The target is a DUF3293 domain-containing protein from Leptospira.

Target sequence: MDSYLKTRYLVFEPNLSIFAESFNPTLDRFLKEHGKKEWAYLTAFNPRSEVISSEKNRRRNDELKQELDGYSIFEGEGKGDDPDWIPESSFLVLGISERKAILLGKKFQQNAILIGRIGCRSKLKFLY

Starting nanobody, numbered sequentially along the chain: QVQLVETGGGLVQAGGSLRLSCAASGNISSINYMGWFRQAPGKQRELVAAINRAGRANYADSVKGRFTISRDNTKGSVYLQMNSLKPEDTAVYYCAALRVIALNGLQVYWGRGTQVTVSS

Nothing here is measured in a lab: structures and outcomes alike are computational predictions.

## Round 1: CDR3

Ile101Val + Gly105Ile alters two binder residues: Ile101 rests on target Asp82 and Trp85, and the Gly105 backbone hydrogen-bonds to target Glu88. Predicted affinity falls below that of the parent sequence, the best design so far. No reliable pose emerges, and either mutation could be responsible.

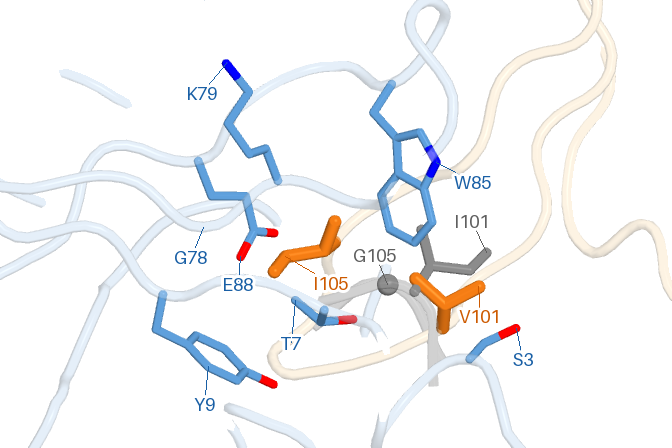
Ile101Val + Gly105Ile near target Trp85 and Glu88, with old side chains gray, new ones orange and target residues blue. Each close-up shows one of several predicted models, with close polar atoms joined by dashes; a bond that most other predictions lack is treated as absent in the text.

## Round 2: CDR2

Arg53Ser shortens a side chain that lies against target Tyr4. The variant's predicted affinity trails the parent's. Its placement is uncertain, though lost packing on the ring may contribute.

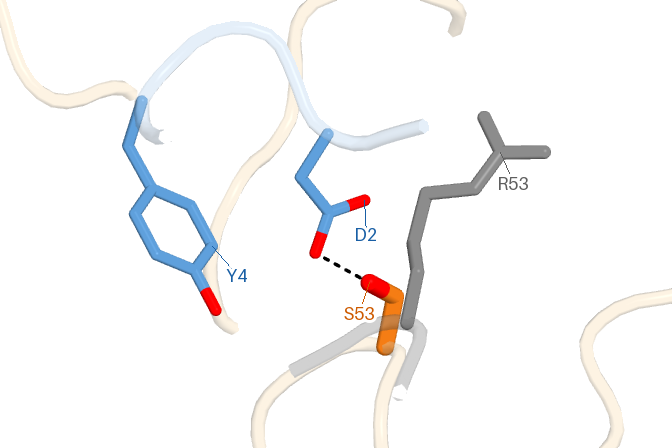
Arg53Ser beside target Asp2 and Tyr4.

## Round 3: CDR3

Leu98Val + Leu106Glu replaces leucines touching target Phe126 and target Asn111 and Tyr128, respectively. The modeled complex is destabilized, with no dependable pose. A shorter side chain and an added charge could each suit this aromatic surface poorly.

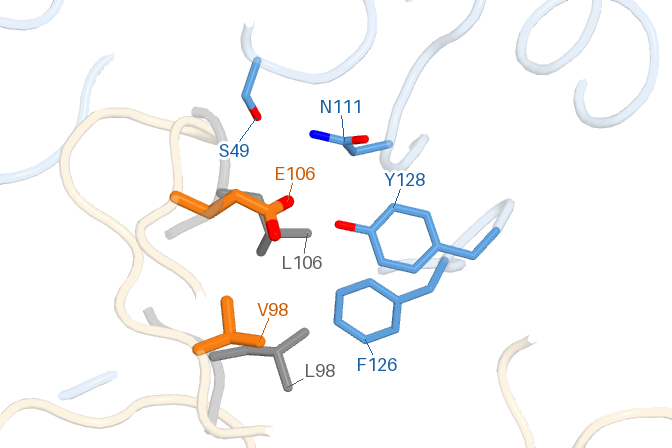
Leu98Val + Leu106Glu laid onto the parent's pose, near target Phe126 and Tyr128.

## Round 4: CDR3

Arg99Tyr replaces the binder's salt-bridge partner for target Asp81. Predicted affinity drops. The model cannot place the variant confidently, but losing the charge pair is a plausible cause.

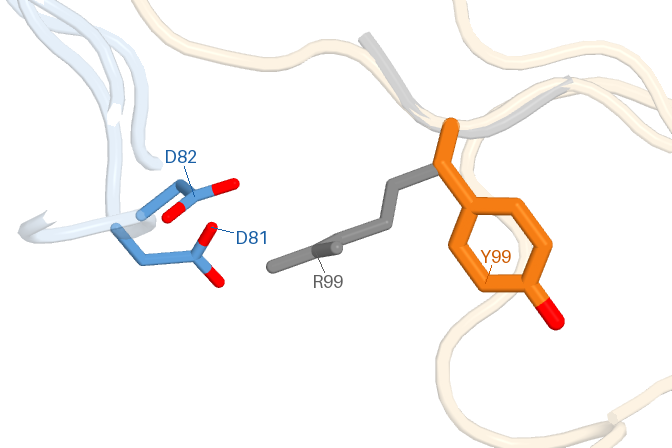
Arg99Tyr laid onto the parent's pose, near target Asp81 and Asp82.

## Round 5: CDR2 and CDR3

Arg53Asn + Leu103Gly removes the arginine on target Tyr4 and a leucine nestled among target Tyr9, Tyr41, Leu42, Thr43 and Ile113. Computed affinity exceeds the parent's, and this becomes the parent sequence.

Asn53 only grazes target Ser3, while the Gly103 backbone hydrogen-bonds to target Tyr9. Binder residues 32, 33 and 100 gain contact with target Leu5, though hydrogen bonds elsewhere disappear. Glycine may let CDR3 settle more comfortably, but its effect is not isolated.

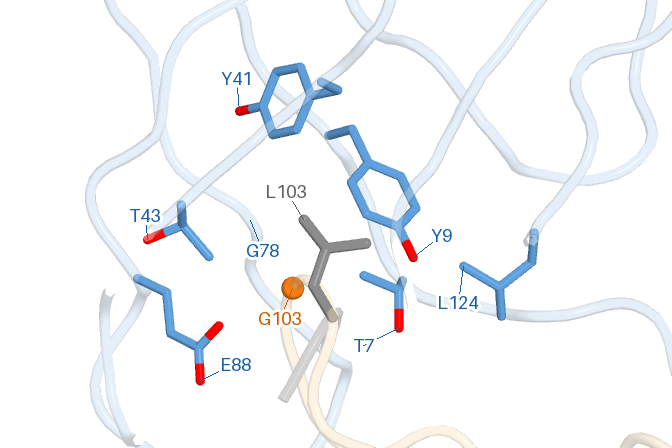
Leu103Gly among target Tyr9, Tyr41 and Thr43.

## Round 6: CDR1 and CDR3

Tyr33His + Leu106Val shrinks two residues. Tyr33 hydrogen-bonds to target Glu21 and touches Leu5, Leu124 and Phe126; Leu106 lies against target Asn111, Phe126 and Tyr128. The modeled complex is strongly destabilized. No convincing pose remains, perhaps because both replacements cover less hydrophobic surface.

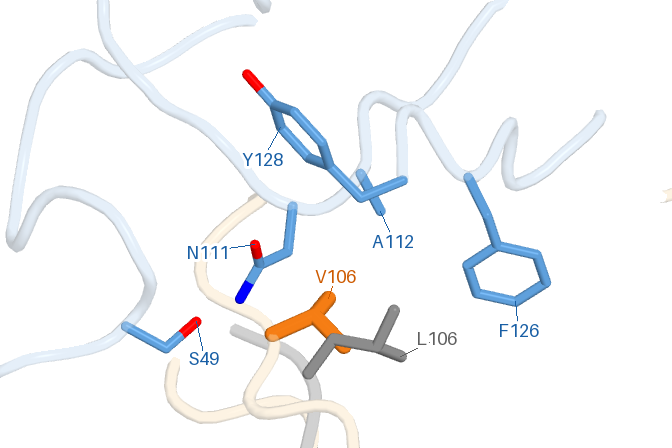
Leu106Val near target Asn111, Phe126 and Tyr128.

## Round 7: all three CDRs

The mutations are Ile28Leu + Asn53Met + Arg56Lys + Gly105Ser. Ile28 has no steady contact, Asn53 brushes target Ser3, Arg56 sits against the like-charged target Arg121, and Gly105 skims target Ser49 and Glu88. Predicted affinity rises, and all four are carried forward.

Met53 packs against target Tyr4, while Ser105 touches target Ser49 and Trp85 and hydrogen-bonds to Glu88. Leu28 still makes no steady contact, and Lys56 remains near target Arg121. The new packing and hydrogen bond are likely contributors, though neither is tested alone.

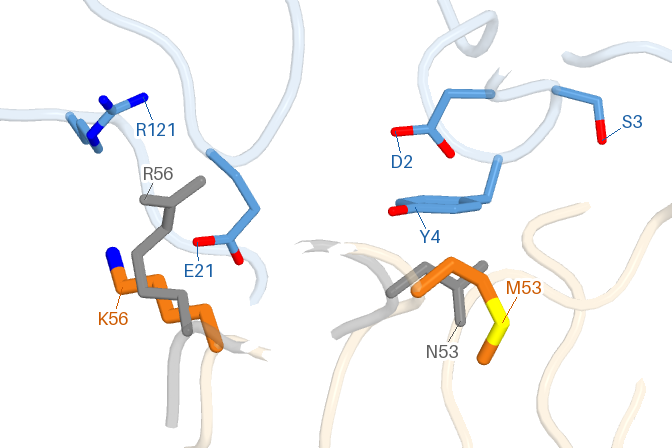
Asn53Met and Arg56Lys with target Tyr4, Glu21 and Arg121.

## Round 8: CDR1

Ile31Val trims a residue without lasting target contact. Predicted affinity roughly equals the parent's. Valine makes no lasting contact either, which probably explains the indifference, and the parent sequence stays.

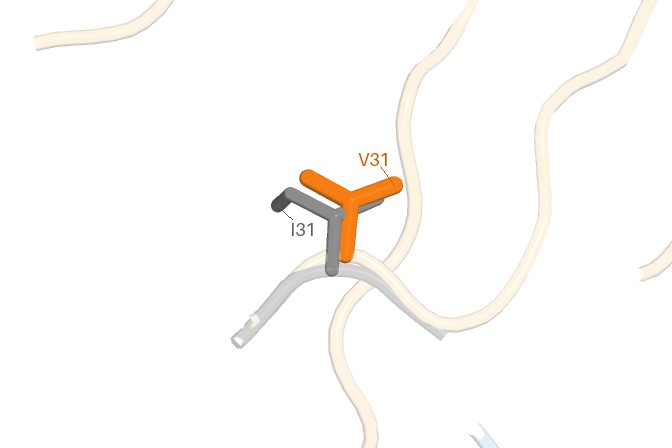
Ile31Val, with no target residue close enough to draw.

## Round 9: CDR1

Ser29Leu + Asn32Arg alters Ser29, whose backbone hydrogen-bonds to target Ser3, and Asn32, which rests on target Tyr4. The modeled complex is less stable. Leu29 loses steady contact and Arg32 merely grazes target Lys6, suggesting that larger residues fit poorly beside the target's N-terminal helix.

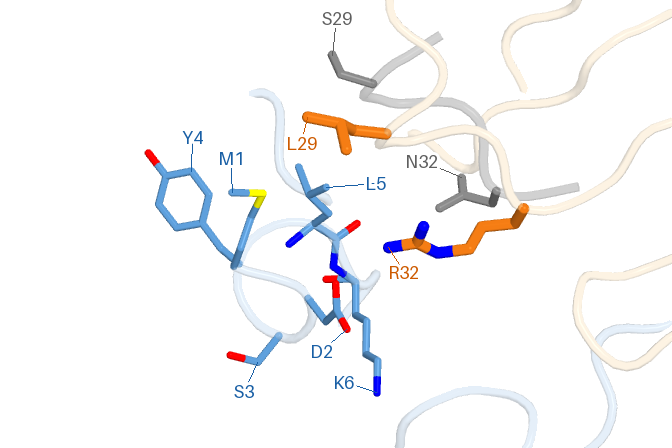
Ser29Leu + Asn32Arg near target Ser3, Tyr4 and Lys6.

## Round 10: CDR3

Val100Ile adds a carbon to a side chain touching target Thr7. Predicted affinity increases, giving a new parent sequence.

Ile100 reaches target Leu124 as well as Thr7, probably filling the space better. Binder Asn32 gains hydrogen bonds to target Ser3 and Tyr4, and binder Tyr33 now contacts Tyr4. Binder Lys56 leaves target Arg121, while binder Asn104 loses its hydrogen bond to target Ala112.

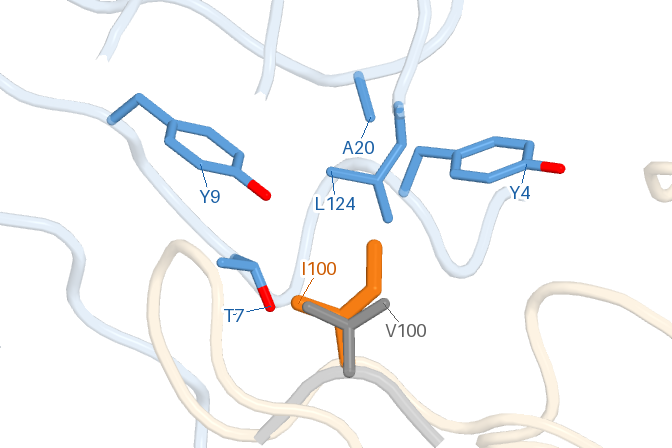
Val100Ile near target Thr7 and Leu124.

## Round 11: CDR2 and CDR3

The mutations are Met53Arg + Lys56Arg + Ile100Val + Gly103Asn. The backbones of Met53 and Gly103 hydrogen-bond to target Tyr4 and Tyr9, respectively; Ile100 touches target Thr7 and Leu124; Lys56 has no steady partner. Computed affinity trails the parent's by a wide margin.

Asn103 adds packing and a hydrogen bond to target Ser90. However, Arg56 approaches target Arg121, Val100 loses target Thr7, and hydrogen bonds from binder residues 32 and 53 to the N-terminal helix disappear. These costs may outweigh the added contacts.

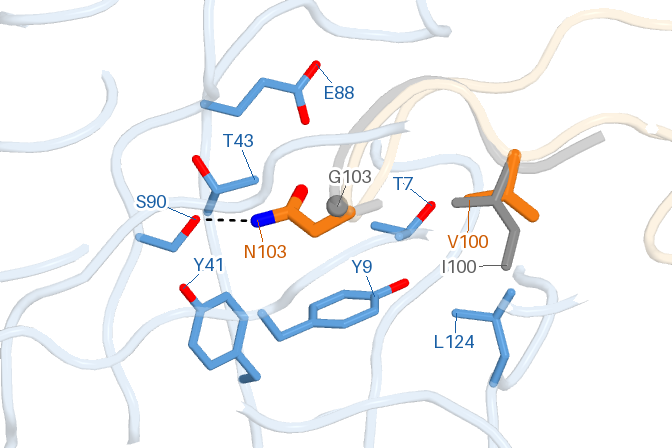
Ile100Val and Gly103Asn with target Thr7, Tyr9, Ser90 and Leu124.

## Round 12: CDR3

Leu106Tyr enlarges a residue set among target Asn111, Ala112, Phe126 and Tyr128. The modeled complex is greatly destabilized and has no reliable pose. Together with the earlier glutamate and valine variants, this suggests a site that suits leucine's size and nonpolar shape.

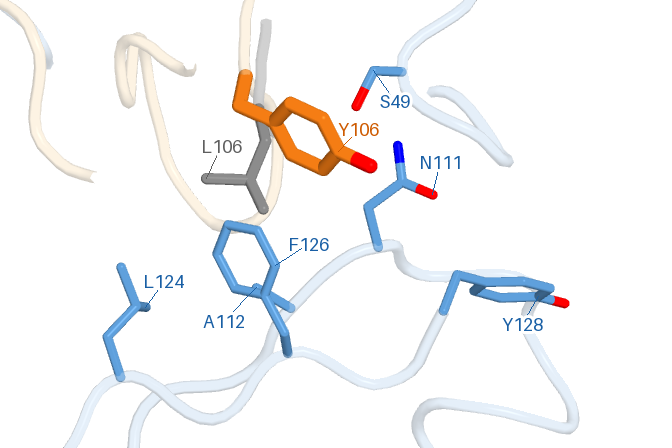
Leu106Tyr among target Asn111, Ala112, Phe126 and Tyr128.

## Round 13: CDR3

Asn104Trp + Ser105Asp replaces neighbors that both hydrogen-bond to target Glu88, Asn104 through its backbone. The Asn104 side chain also bonds to the backbone of target Tyr41. Predicted affinity falls sharply, and the pose becomes uncertain. Tryptophan may be too bulky, and aspartate could repel Glu88.

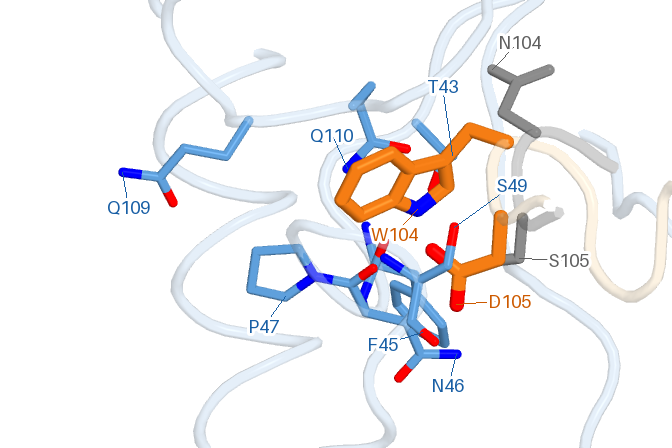
Asn104Trp + Ser105Asp laid onto the parent's pose, near target Thr43, Ser49 and Gln110.

## Round 14: CDR3

Ile101Phe changes the residue resting on target Trp85. Expected affinity is far below the parent's, with no trustworthy pose. Valine also appears in a weaker predicted binder, albeit with another mutation, so isoleucine's particular shape may matter.

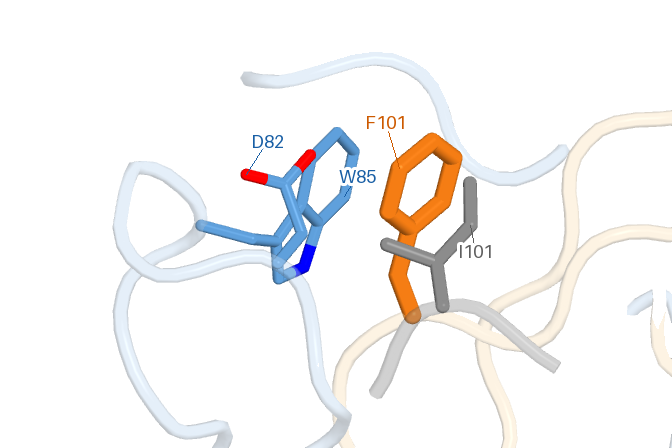
Ile101Phe beside target Asp82 and Trp85.

## Round 15: CDR2

Ala50Val enlarges a small side chain facing target Phe126. The modeled complex is stabilized, and the variant becomes the parent sequence. Val50 touches the same ring, so the contacts show no change; its extra methyl groups may simply fit more snugly.

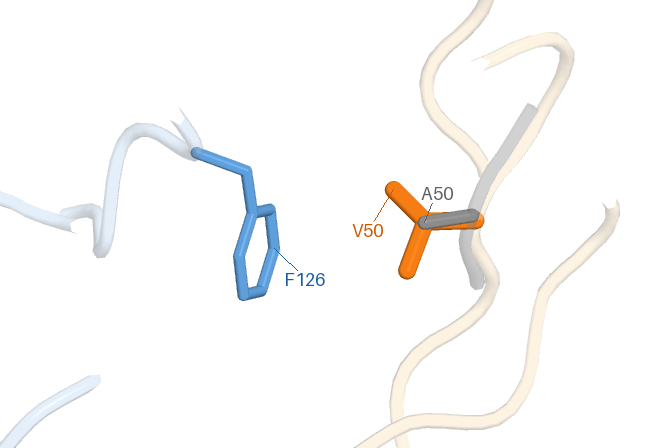
Ala50Val against target Phe126.

## Round 16: all three CDRs

The mutations are Tyr33Trp + Met53Asp + Arg99Lys + Ser105Gly. Tyr33 spans target Tyr4, Glu21, Leu124 and Phe126, and the other three engage target Tyr4, Asp81 and Glu88, respectively. Predicted affinity drops steeply. With no credible pose and several contact sites altered together, no single cause can be assigned.

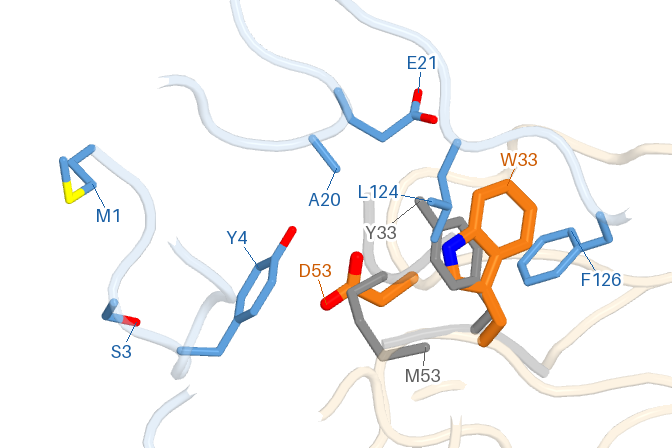
Tyr33Trp and Met53Asp near target Tyr4, Glu21, Leu124 and Phe126.

## Round 17: CDR1

Ser29Trp replaces a serine lightly touching target Ser3 and Lys6. Computed affinity lags far behind the parent's. Trp29 only brushes target Asp81, and binder Asn32 and Met53 lose hydrogen bonds to the N-terminal helix. As may happen with leucine here, the bulk seems to disturb the loop's position.

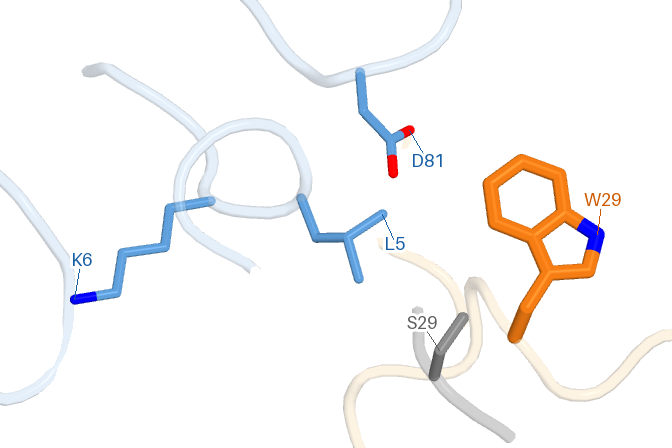
Ser29Trp near target Leu5, Lys6 and Asp81.

## Round 18: CDR1

Ser30Gly removes a side chain from a residue in faint contact with target Lys6 and Asp81. The modeled complex is heavily destabilized. Gly30 has no steady contact, binder Asn32 loses hydrogen bonds to target Ser3 and Tyr4, and binder Tyr33 leaves Tyr4. Glycine's flexibility may unsettle CDR1.

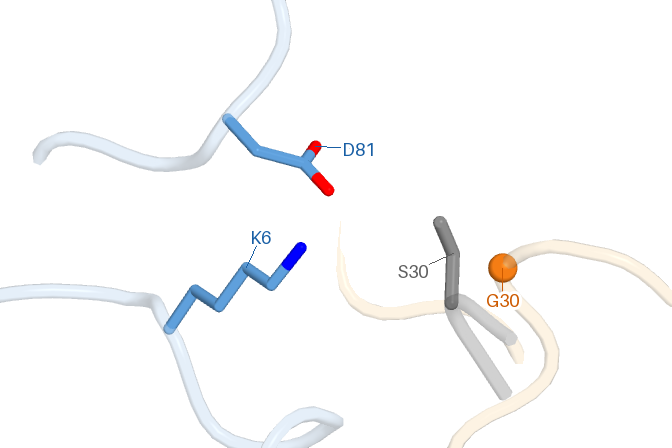
Ser30Gly near target Lys6 and Asp81.

## What the predictions favor

The best design comes from round 15 and carries Ile28Leu + Ala50Val + Arg53Met + Arg56Lys + Val100Ile + Leu103Gly + Gly105Ser. Its interface is modeled confidently, and its predicted affinity is far above that of the starting nanobody.

Final sequence: QVQLVETGGGLVQAGGSLRLSCAASGNLSSINYMGWFRQAPGKQRELVAVINMAGKANYADSVKGRFTISRDNTKGSVYLQMNSLKPEDTAVYYCAALRIIAGNSLQVYWGRGTQVTVSS

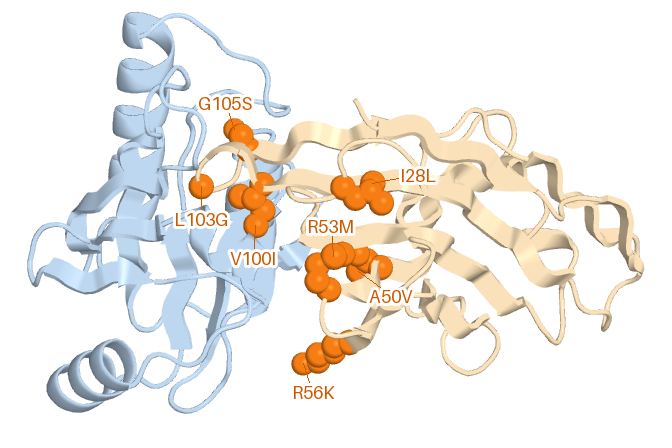
The final complex, with the target pale blue, the binder pale orange and side chains that differ from the start as orange spheres.

The predictions favor closely fitted hydrophobic cover over target Leu124, Phe126 and Tyr128, supplied by binder Tyr33, Phe37, Leu47, Val50, Leu98, Ile100 and Leu106. The small enlargements at 50 and 100 are the only gains traced to single mutations.

In the binder's CDR3, they favor Arg99 opposite target Asp81, Ile101 on target Trp85, and the compact Gly103, Asn104 and Ser105 hydrogen-bonding to target Tyr9, Tyr41 and Glu88. At the N-terminal helix, they favor binder Asn32 and Met53 against target Tyr4, with serines at binder positions 29 and 30 apparently supporting the loop.

Avoid large aromatics at binder positions 29, 101 and 106, glycine at 30, serine at 53 and loss of the positive charge at 99. Acidic residues at binder positions 53, 105 and 106, and arginine at 56 beside target Arg121, also look unfavorable, though that evidence comes only from combined mutations.